Client: The target is a HicB-like antitoxin domain protein from Alphaproteobacteria: METSMATAYYPAIIERGNDGFGVTFPDLPGCTSFGTSLQDAARNAEEALDGHLNVAAEYGDSIPEPSNLDEIGHHPDVDEVARLLVRVERPGRAVRLNITLDEGLLARIDRVAKNRSGFLAEAARRALQSAGA

The starting nanobody, numbered sequentially rather than by an antibody scheme, is: QVQLQESGGGLVQAGGSLRLSCAASGSTSSINAMGWYRQAPGKEREFVAGIFRGGFATYADSVKGRFTISRDNDTVYLQMNSLKPEDTAVYYCAADLGGPVAHFPYMKYWGQGTQVTVSS

In silico complex, binder last:
């Protein structure tokens, strides 16, 4: 059983809109971002992809494997201006672990969090970002 | 804190057209994305179309070329042309707050739905 640190690349399509550019992901229907420039749209697509996979994991939804960019067709009703591969760290499988926390801290978590596991995972994620990981 | 009200559903013959409307009320100034979804009996709710405040629209493959989403401030519309019996469903409006990113399957605010029935 592999420990999951799965870097993946999902194909994204940049489409021209009225006031800028939208990005969609063929493998992830409804994962979408918008930008006023191509560079902004691409940057926002990284956030969109990461957020989408995390929320899908929270809901217990399966995450499709990325398609090959060269296998994705063109849709006649889309004003496509660019394609790119967007890098993401796919969420790993949840691993059950037992931990001990101060009773008061846990009560504070319970007052603000939907569930303990989600709160702790997000806190750990933020702490790792601060540490340069 | 955001309330959504759909209207415009009804019965139509195959090949016909309908226009759905969804009005948002409440704290609407931070709504960035709105969308339409549908659920047929015995099926999961599916994304139909979504639109950002800036006007970018995206569609499910099954409705591209037939449906057009548009937005006027805090009201979103779905123009449905060339309707098929397979389009029969309860149609839901949804909205989410925030910036330049939308996760249309995971929207936060939902309307109560409006029935669309397409007879053959």
């Amino acid at each position: 059983m592999e420990t999951s640190m799965a870097t993946a690349y999902y194909p994204a399509i940049i489409e021209r809109g009225n006031d800028g550019f939208g990005v969609t992901f063929p493998d992830l229907p409804g994962c979408t971002s918008f930008g006023t420039s191509l560079q902004d749209a691409a940057r926002n697509a990284e956030e969109a992809l990461d957020g989408h996979l995390n929320v899908a994991a929270e809901y217990g939804d399966s995450i499709p494997e990325p398609s090959n960019l060269d296998e994705i067709g063109h849709h006649p009703d889309v004003d496509e201006v660019a394609r790119l591969l967007v890098r993401v760290e796919r969420p790993g499988r949840a691993v059950r672990l037992n931990i001990t926390l101060d009773e008061g801290l846990l009560a504070r978590i319970d007052r603000v969090a939907k569930n303990r596991s989600g709160f702790l995972a997000e806190a750990a994620r933020r702490a790792l970002q601060s540490a340069g990981a | 804190q955001v309330q959504l009200q759909e209207s415009g559903g009804g019965l139509v013959q195959a090949g016909g057209s309908l226009r759905l409307s969804c009005a948002a009320s409440g704290s609407t100034s931070s709504i960035n994305a709105m969308g339409w979804y549908r659920q047929a009996p015995g099926k999961e709710r599916e994304f139909v179309a979504g639109i950002f405040r800036g006007g970018f629209a995206t569609y499910a493959d099954s409705v591209k070329g037939r449906f057009t989403i548009s937005r006027d401030n805090d009201t979103v519309y779905l123009q449905m042309n060339s309707l098929k019996p397979e389009d029969t469903a309860v149609y839901y409006c949804a909205a989410d707050l925030g910036g330049p990113v939308a996760h249309f399957p995971y929207m936060k605010y939902w309307g109560q739905g409006t029935q669309v029935t397409v007879s053959s």

Where do they meet?

Consultant: The binder's CDR2 covers target strands around Thr32 and Phe34, while CDR3 reaches the Gly30 loop and the helical stretch from Asn44 to Tyr59. All structures and binding effects here are predictions and may be mistaken.

Client: What does G54V do? Binder Gly54, in CDR2, only grazes target Asp19.

Consultant: Computed binding goes up, making this the current lead. Valine rests on target Phe34, probably adding nonpolar contact that glycine cannot, although binder Phe56 loses target Thr24.

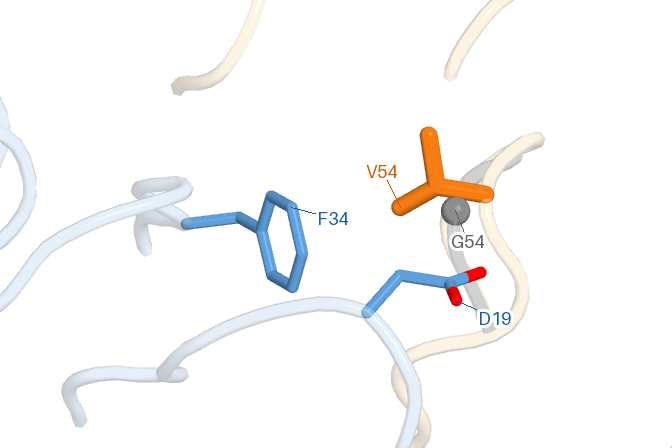
G54V near target Asp19 and Phe34, with the old side chain gray, the new orange and target residues blue. The close-ups each come from a single predicted structure, whose polar contacts are dashed; the text goes by what most predictions agree on, which may be fewer bonds.

Client: And P100Y with V101M, in CDR3? Pro100 touches target Phe34 and Asn44, and Val101 touches Glu47 and Ala48.

Consultant: The variant ranks about the same, so the lead stands. Tyrosine keeps proline's backbone hydrogen bond to target Phe34 but loses Asn44, while methionine adds Ser33. Gains and losses may cancel.

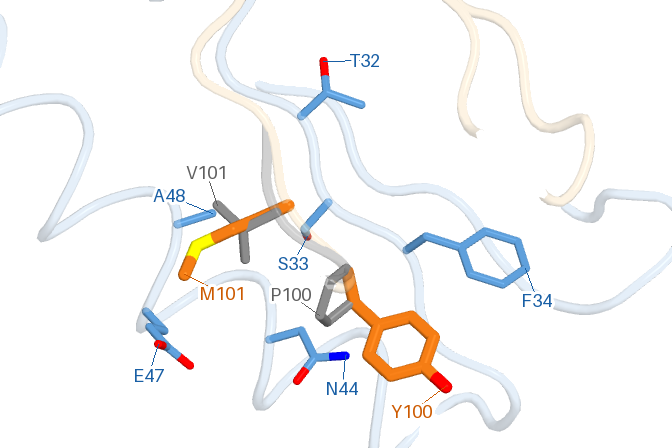
P100Y and V101M near target Phe34, Asn44, Glu47 and Ala48.

Client: What about F104T? Binder Phe104 lies against target Gly30 and Thr32, with a backbone hydrogen bond to Gly30.

Consultant: It is inferior by the score and is dropped. Threonine hardly reaches Gly30, and binder His103 loses its hydrogen bond to target His52. In this loop arrangement, nothing seems to replace the ring.

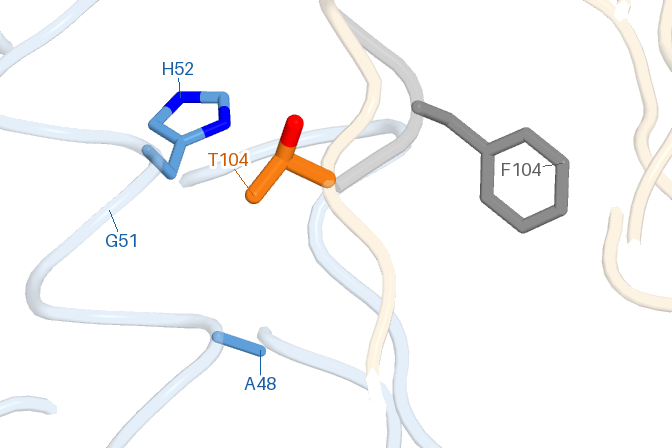
F104T near target Ala48, Gly51 and His52.

Client: Suppose we combine R53K, A57T and V101T. Binder Arg53 has no lasting contact, Ala57 brushes target Glu15, and Val101 sits on Glu47 and Ala48.

Consultant: Computed binding goes down, and none is kept. Lys53 and Thr57 change little, while Thr101 merely skims target Ser33 and Asn44. Lost packing there is plausible, but no edit is isolated.

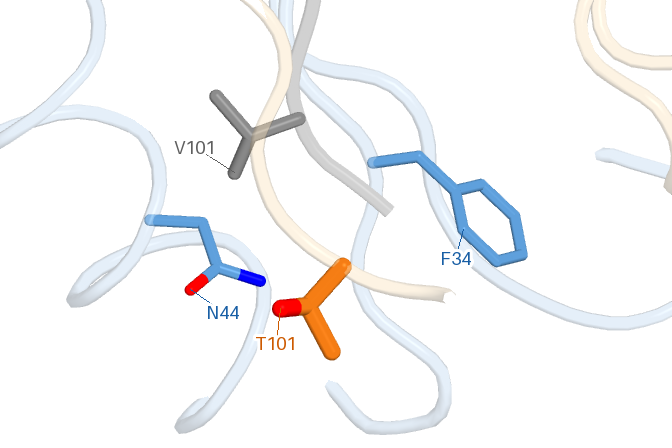
V101T near target Phe34 and Asn44.

Client: How does Y106D fare? Binder Tyr106 spans target His52, Val55, Ala56, Tyr59 and Asp61, hydrogen-bonding to the last.

Consultant: It ranks worse, so tyrosine stays. Aspartate retains only Val55. It is probably too short for this patch, and its charge suits Asp61 poorly.

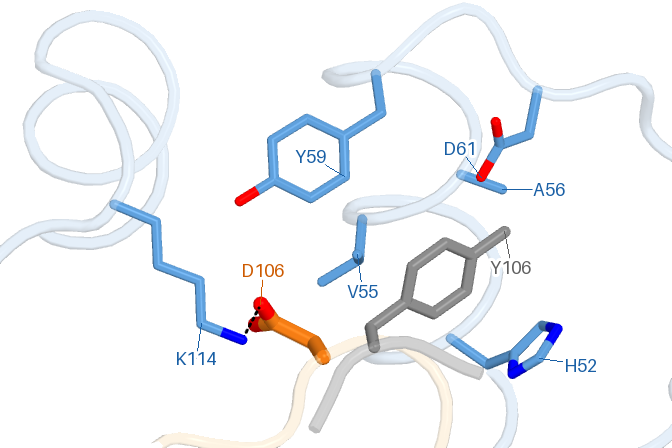
Y106D near target His52, Val55, Ala56, Tyr59 and Asp61.

Client: And A33V? Binder Ala33, in CDR1, makes no consistent target contact.

Consultant: This variant is superior by the score and becomes the lead. Valine makes none either, so contacts leave the gain unexplained.

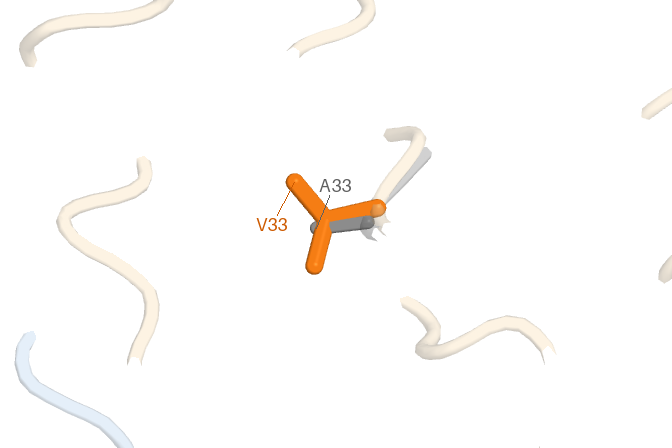
A33V, with no target residue near enough to draw.

Client: What if H103F accompanies F104T? Binder His103 touches target Ala48 and Gly51 and hydrogen-bonds to His52; Phe104 covers Gly30 and Thr32.

Consultant: Computed binding goes up, and both edits carry forward. The pose shifts: Phe103 takes over target Gly30, Thr104 moves to Val55, and binder Pro100 loses its backbone bond to target Phe34. Since F104T alone ranks worse, the new ring may compensate for the old one.

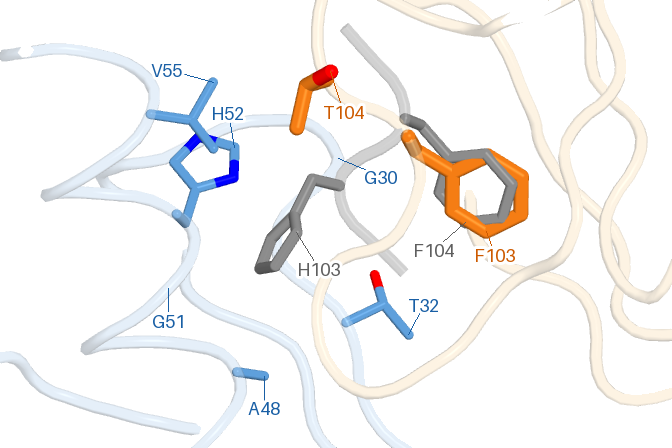
H103F and F104T near target Gly30, Thr32, His52 and Val55.

Client: What of F52H, A102M and T104R together? Binder Phe52 rests on target Thr32, Ala102 lightly touches Gly30, Cys31, Thr32 and His52, and Thr104 meets Val55.

Consultant: The variant ranks far worse and is discarded. No reliable pose emerges, so its contacts are unknown. Crowding or added polarity could be responsible, but the edits cannot be separated.

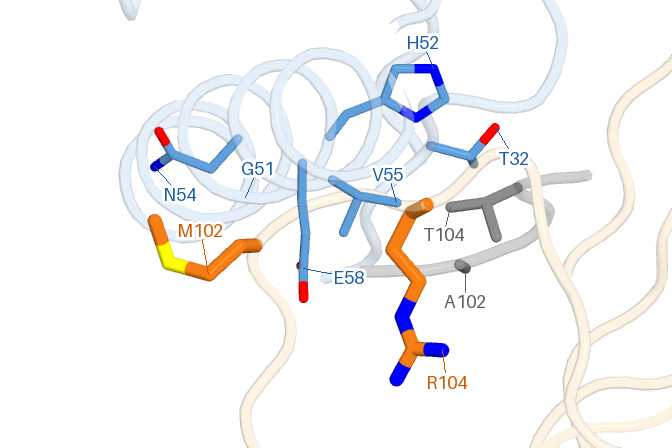
A102M and T104R, laid onto the earlier pose, near target Thr32, His52 and Val55.

Client: And A102V, where binder Ala102 has just those light contacts?

Consultant: It ranks better, giving a new lead. Val102 forms a backbone hydrogen bond with target His52, which binder Val101 and Thr104 now also touch. The branched side chain may seat the loop more snugly.

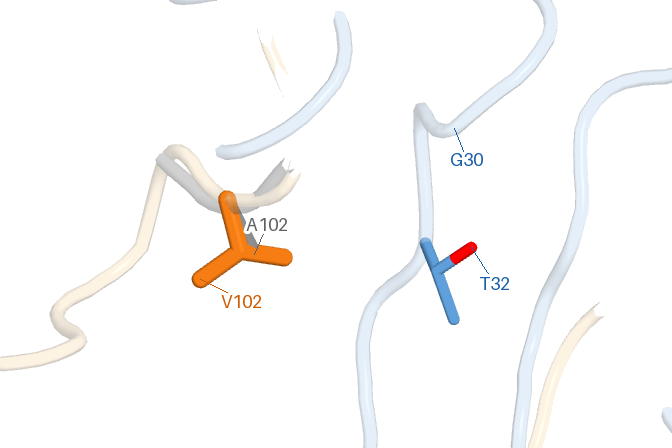
A102V near target Gly30 and Thr32.

Client: What happens with R53K, P105G and K108Q? None of these binder residues steadily touches the target in the lead.

Consultant: Computed binding goes up, and all three are kept. Only Gly105 grazes the target, at Gly30 and Cys31, yet the pose shifts. Binder Val101 leaves target Gly51 and His52 for a backbone bond with Phe34, Phe52 gains target Ser33, and Thr58 gains Thr24. Glycine's flexibility might allow this, but the credit belongs to the set.

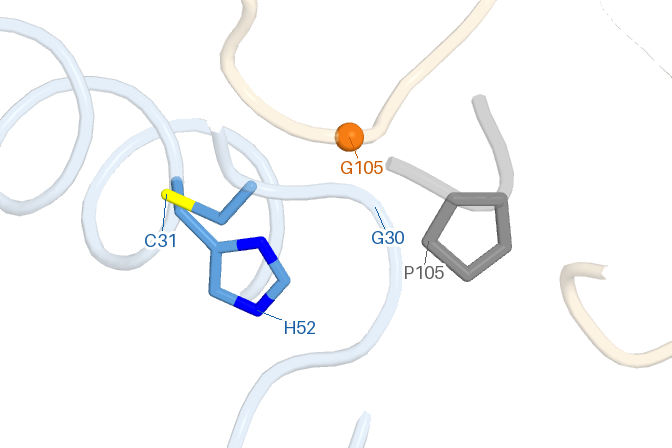
P105G near target Gly30, Cys31 and His52.

Client: How about F52Q? Binder Phe52 now lies across target Thr32, Ser33 and Phe34.

Consultant: By the score it is far inferior, so the lead holds. Glutamine hydrogen-bonds to Thr32, but binder Phe56 loses target Thr32 and Phe103 loses Gly30. One polar bond apparently cannot replace broad packing.

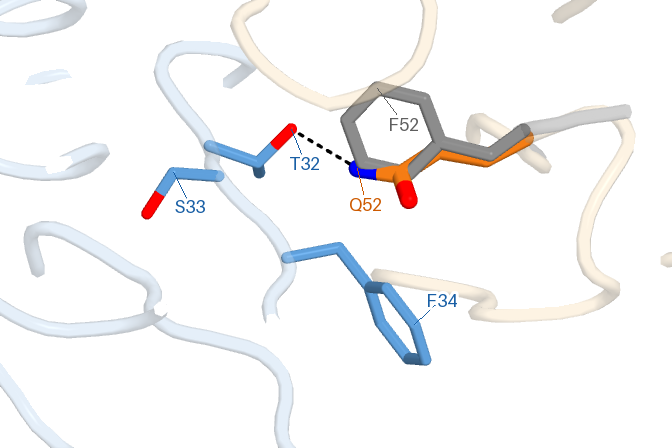
F52Q near target Thr32, Ser33 and Phe34.

Client: And F52I, replacing the same ring over those three residues?

Consultant: Computed binding goes down sharply, and Phe52 stays. Isoleucine reaches only target Phe34. Hydrophobicity alone seems insufficient; this strand probably suits a wide, flat ring.

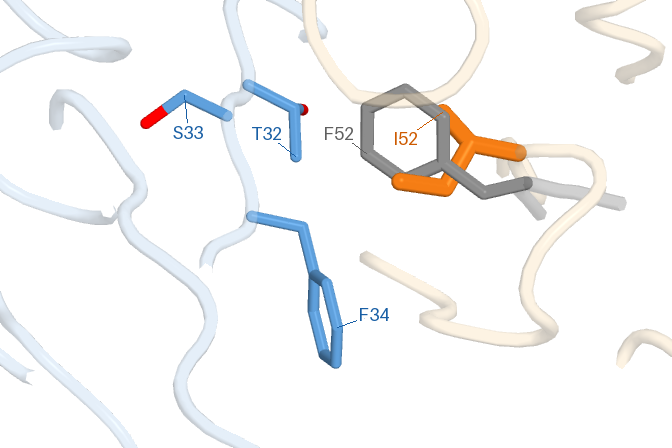
F52I near target Thr32, Ser33 and Phe34.

Client: What about V102A with F103H? Binder Val102 now contacts target Asn44, Glu47 and Ala48; Phe103 covers Gly30 and makes a backbone bond with Thr32.

Consultant: The pair ranks far worse and is rejected. Alanine only brushes Thr32, histidine turns toward Ala48 and Gly51, and binder Val101 loses its bond to target Phe34. The loop appears to lose its seating, though either edit could be responsible.

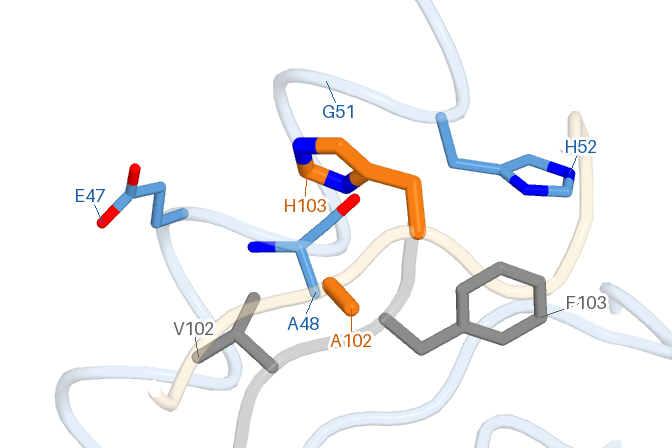
V102A and F103H near target Glu47, Ala48, Gly51 and His52.

Client: And T58I? Binder Thr58, in CDR2, sits against target Thr24 and Thr32.

Consultant: That one is inferior by the score, so threonine remains. Isoleucine keeps only Thr32, and binder Phe52 loses target Ser33 and Phe34. The extra bulk may disturb that neighboring packing.

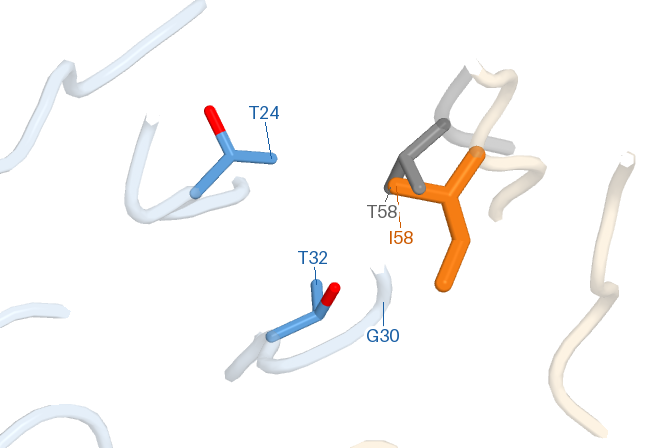
T58I near target Thr24, Gly30 and Thr32.

Client: What does F103Q do, given binder Phe103's contacts with target Gly30 and Thr32?

Consultant: Computed binding goes down steeply, and the lead is unchanged. Glutamine lies against target Gly51 and His52 instead, and the backbone bond to Phe34 passes from binder Val101 to Pro100. The ring on Gly30 likely holds the loop in register.

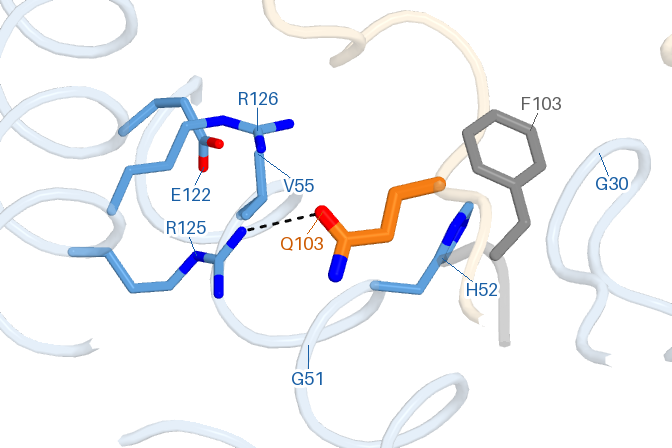
F103Q near target Gly30, Gly51, His52 and Val55.

Client: Which design is best overall?

Consultant: The one carrying A33V, R53K, G54V, A102V, H103F, F104T, P105G and K108Q. It ranks far better than the start, with a confidently predicted interface: QVQLQESGGGLVQAGGSLRLSCAASGSTSSINVMGWYRQAPGKEREFVAGIFKVGFATYADSVKGRFTISRDNDTVYLQMNSLKPEDTAVYYCAADLGGPVVFTGYMQYWGQGTQVTVSS

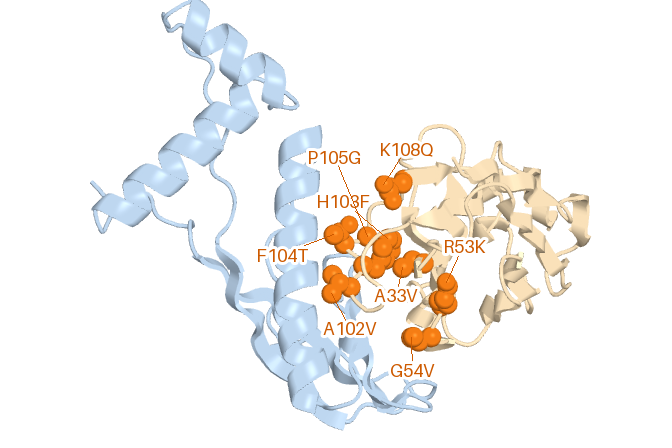
The final complex, target pale blue and binder pale orange, with changed side chains as orange spheres.

Client: So what does this target want?

Consultant: The predictions favor nonpolar cover for its strands: binder Phe52 across target Thr32 to Phe34, supported by Val54, Phe56 and a compact Thr58. In CDR3, they favor backbone bonds from Val101 and Phe103 to target Phe34 and Thr32, valine at 102 against the helix, and a phenylalanine on Gly30. Binder Tyr106 supplies a ring for the helix and a hydrogen bond to target Asp61.

They disfavor glutamine or isoleucine at binder position 52, glutamine at 103, isoleucine at 58, aspartate at 106, and removing the ring at 104 without supplying one at 103.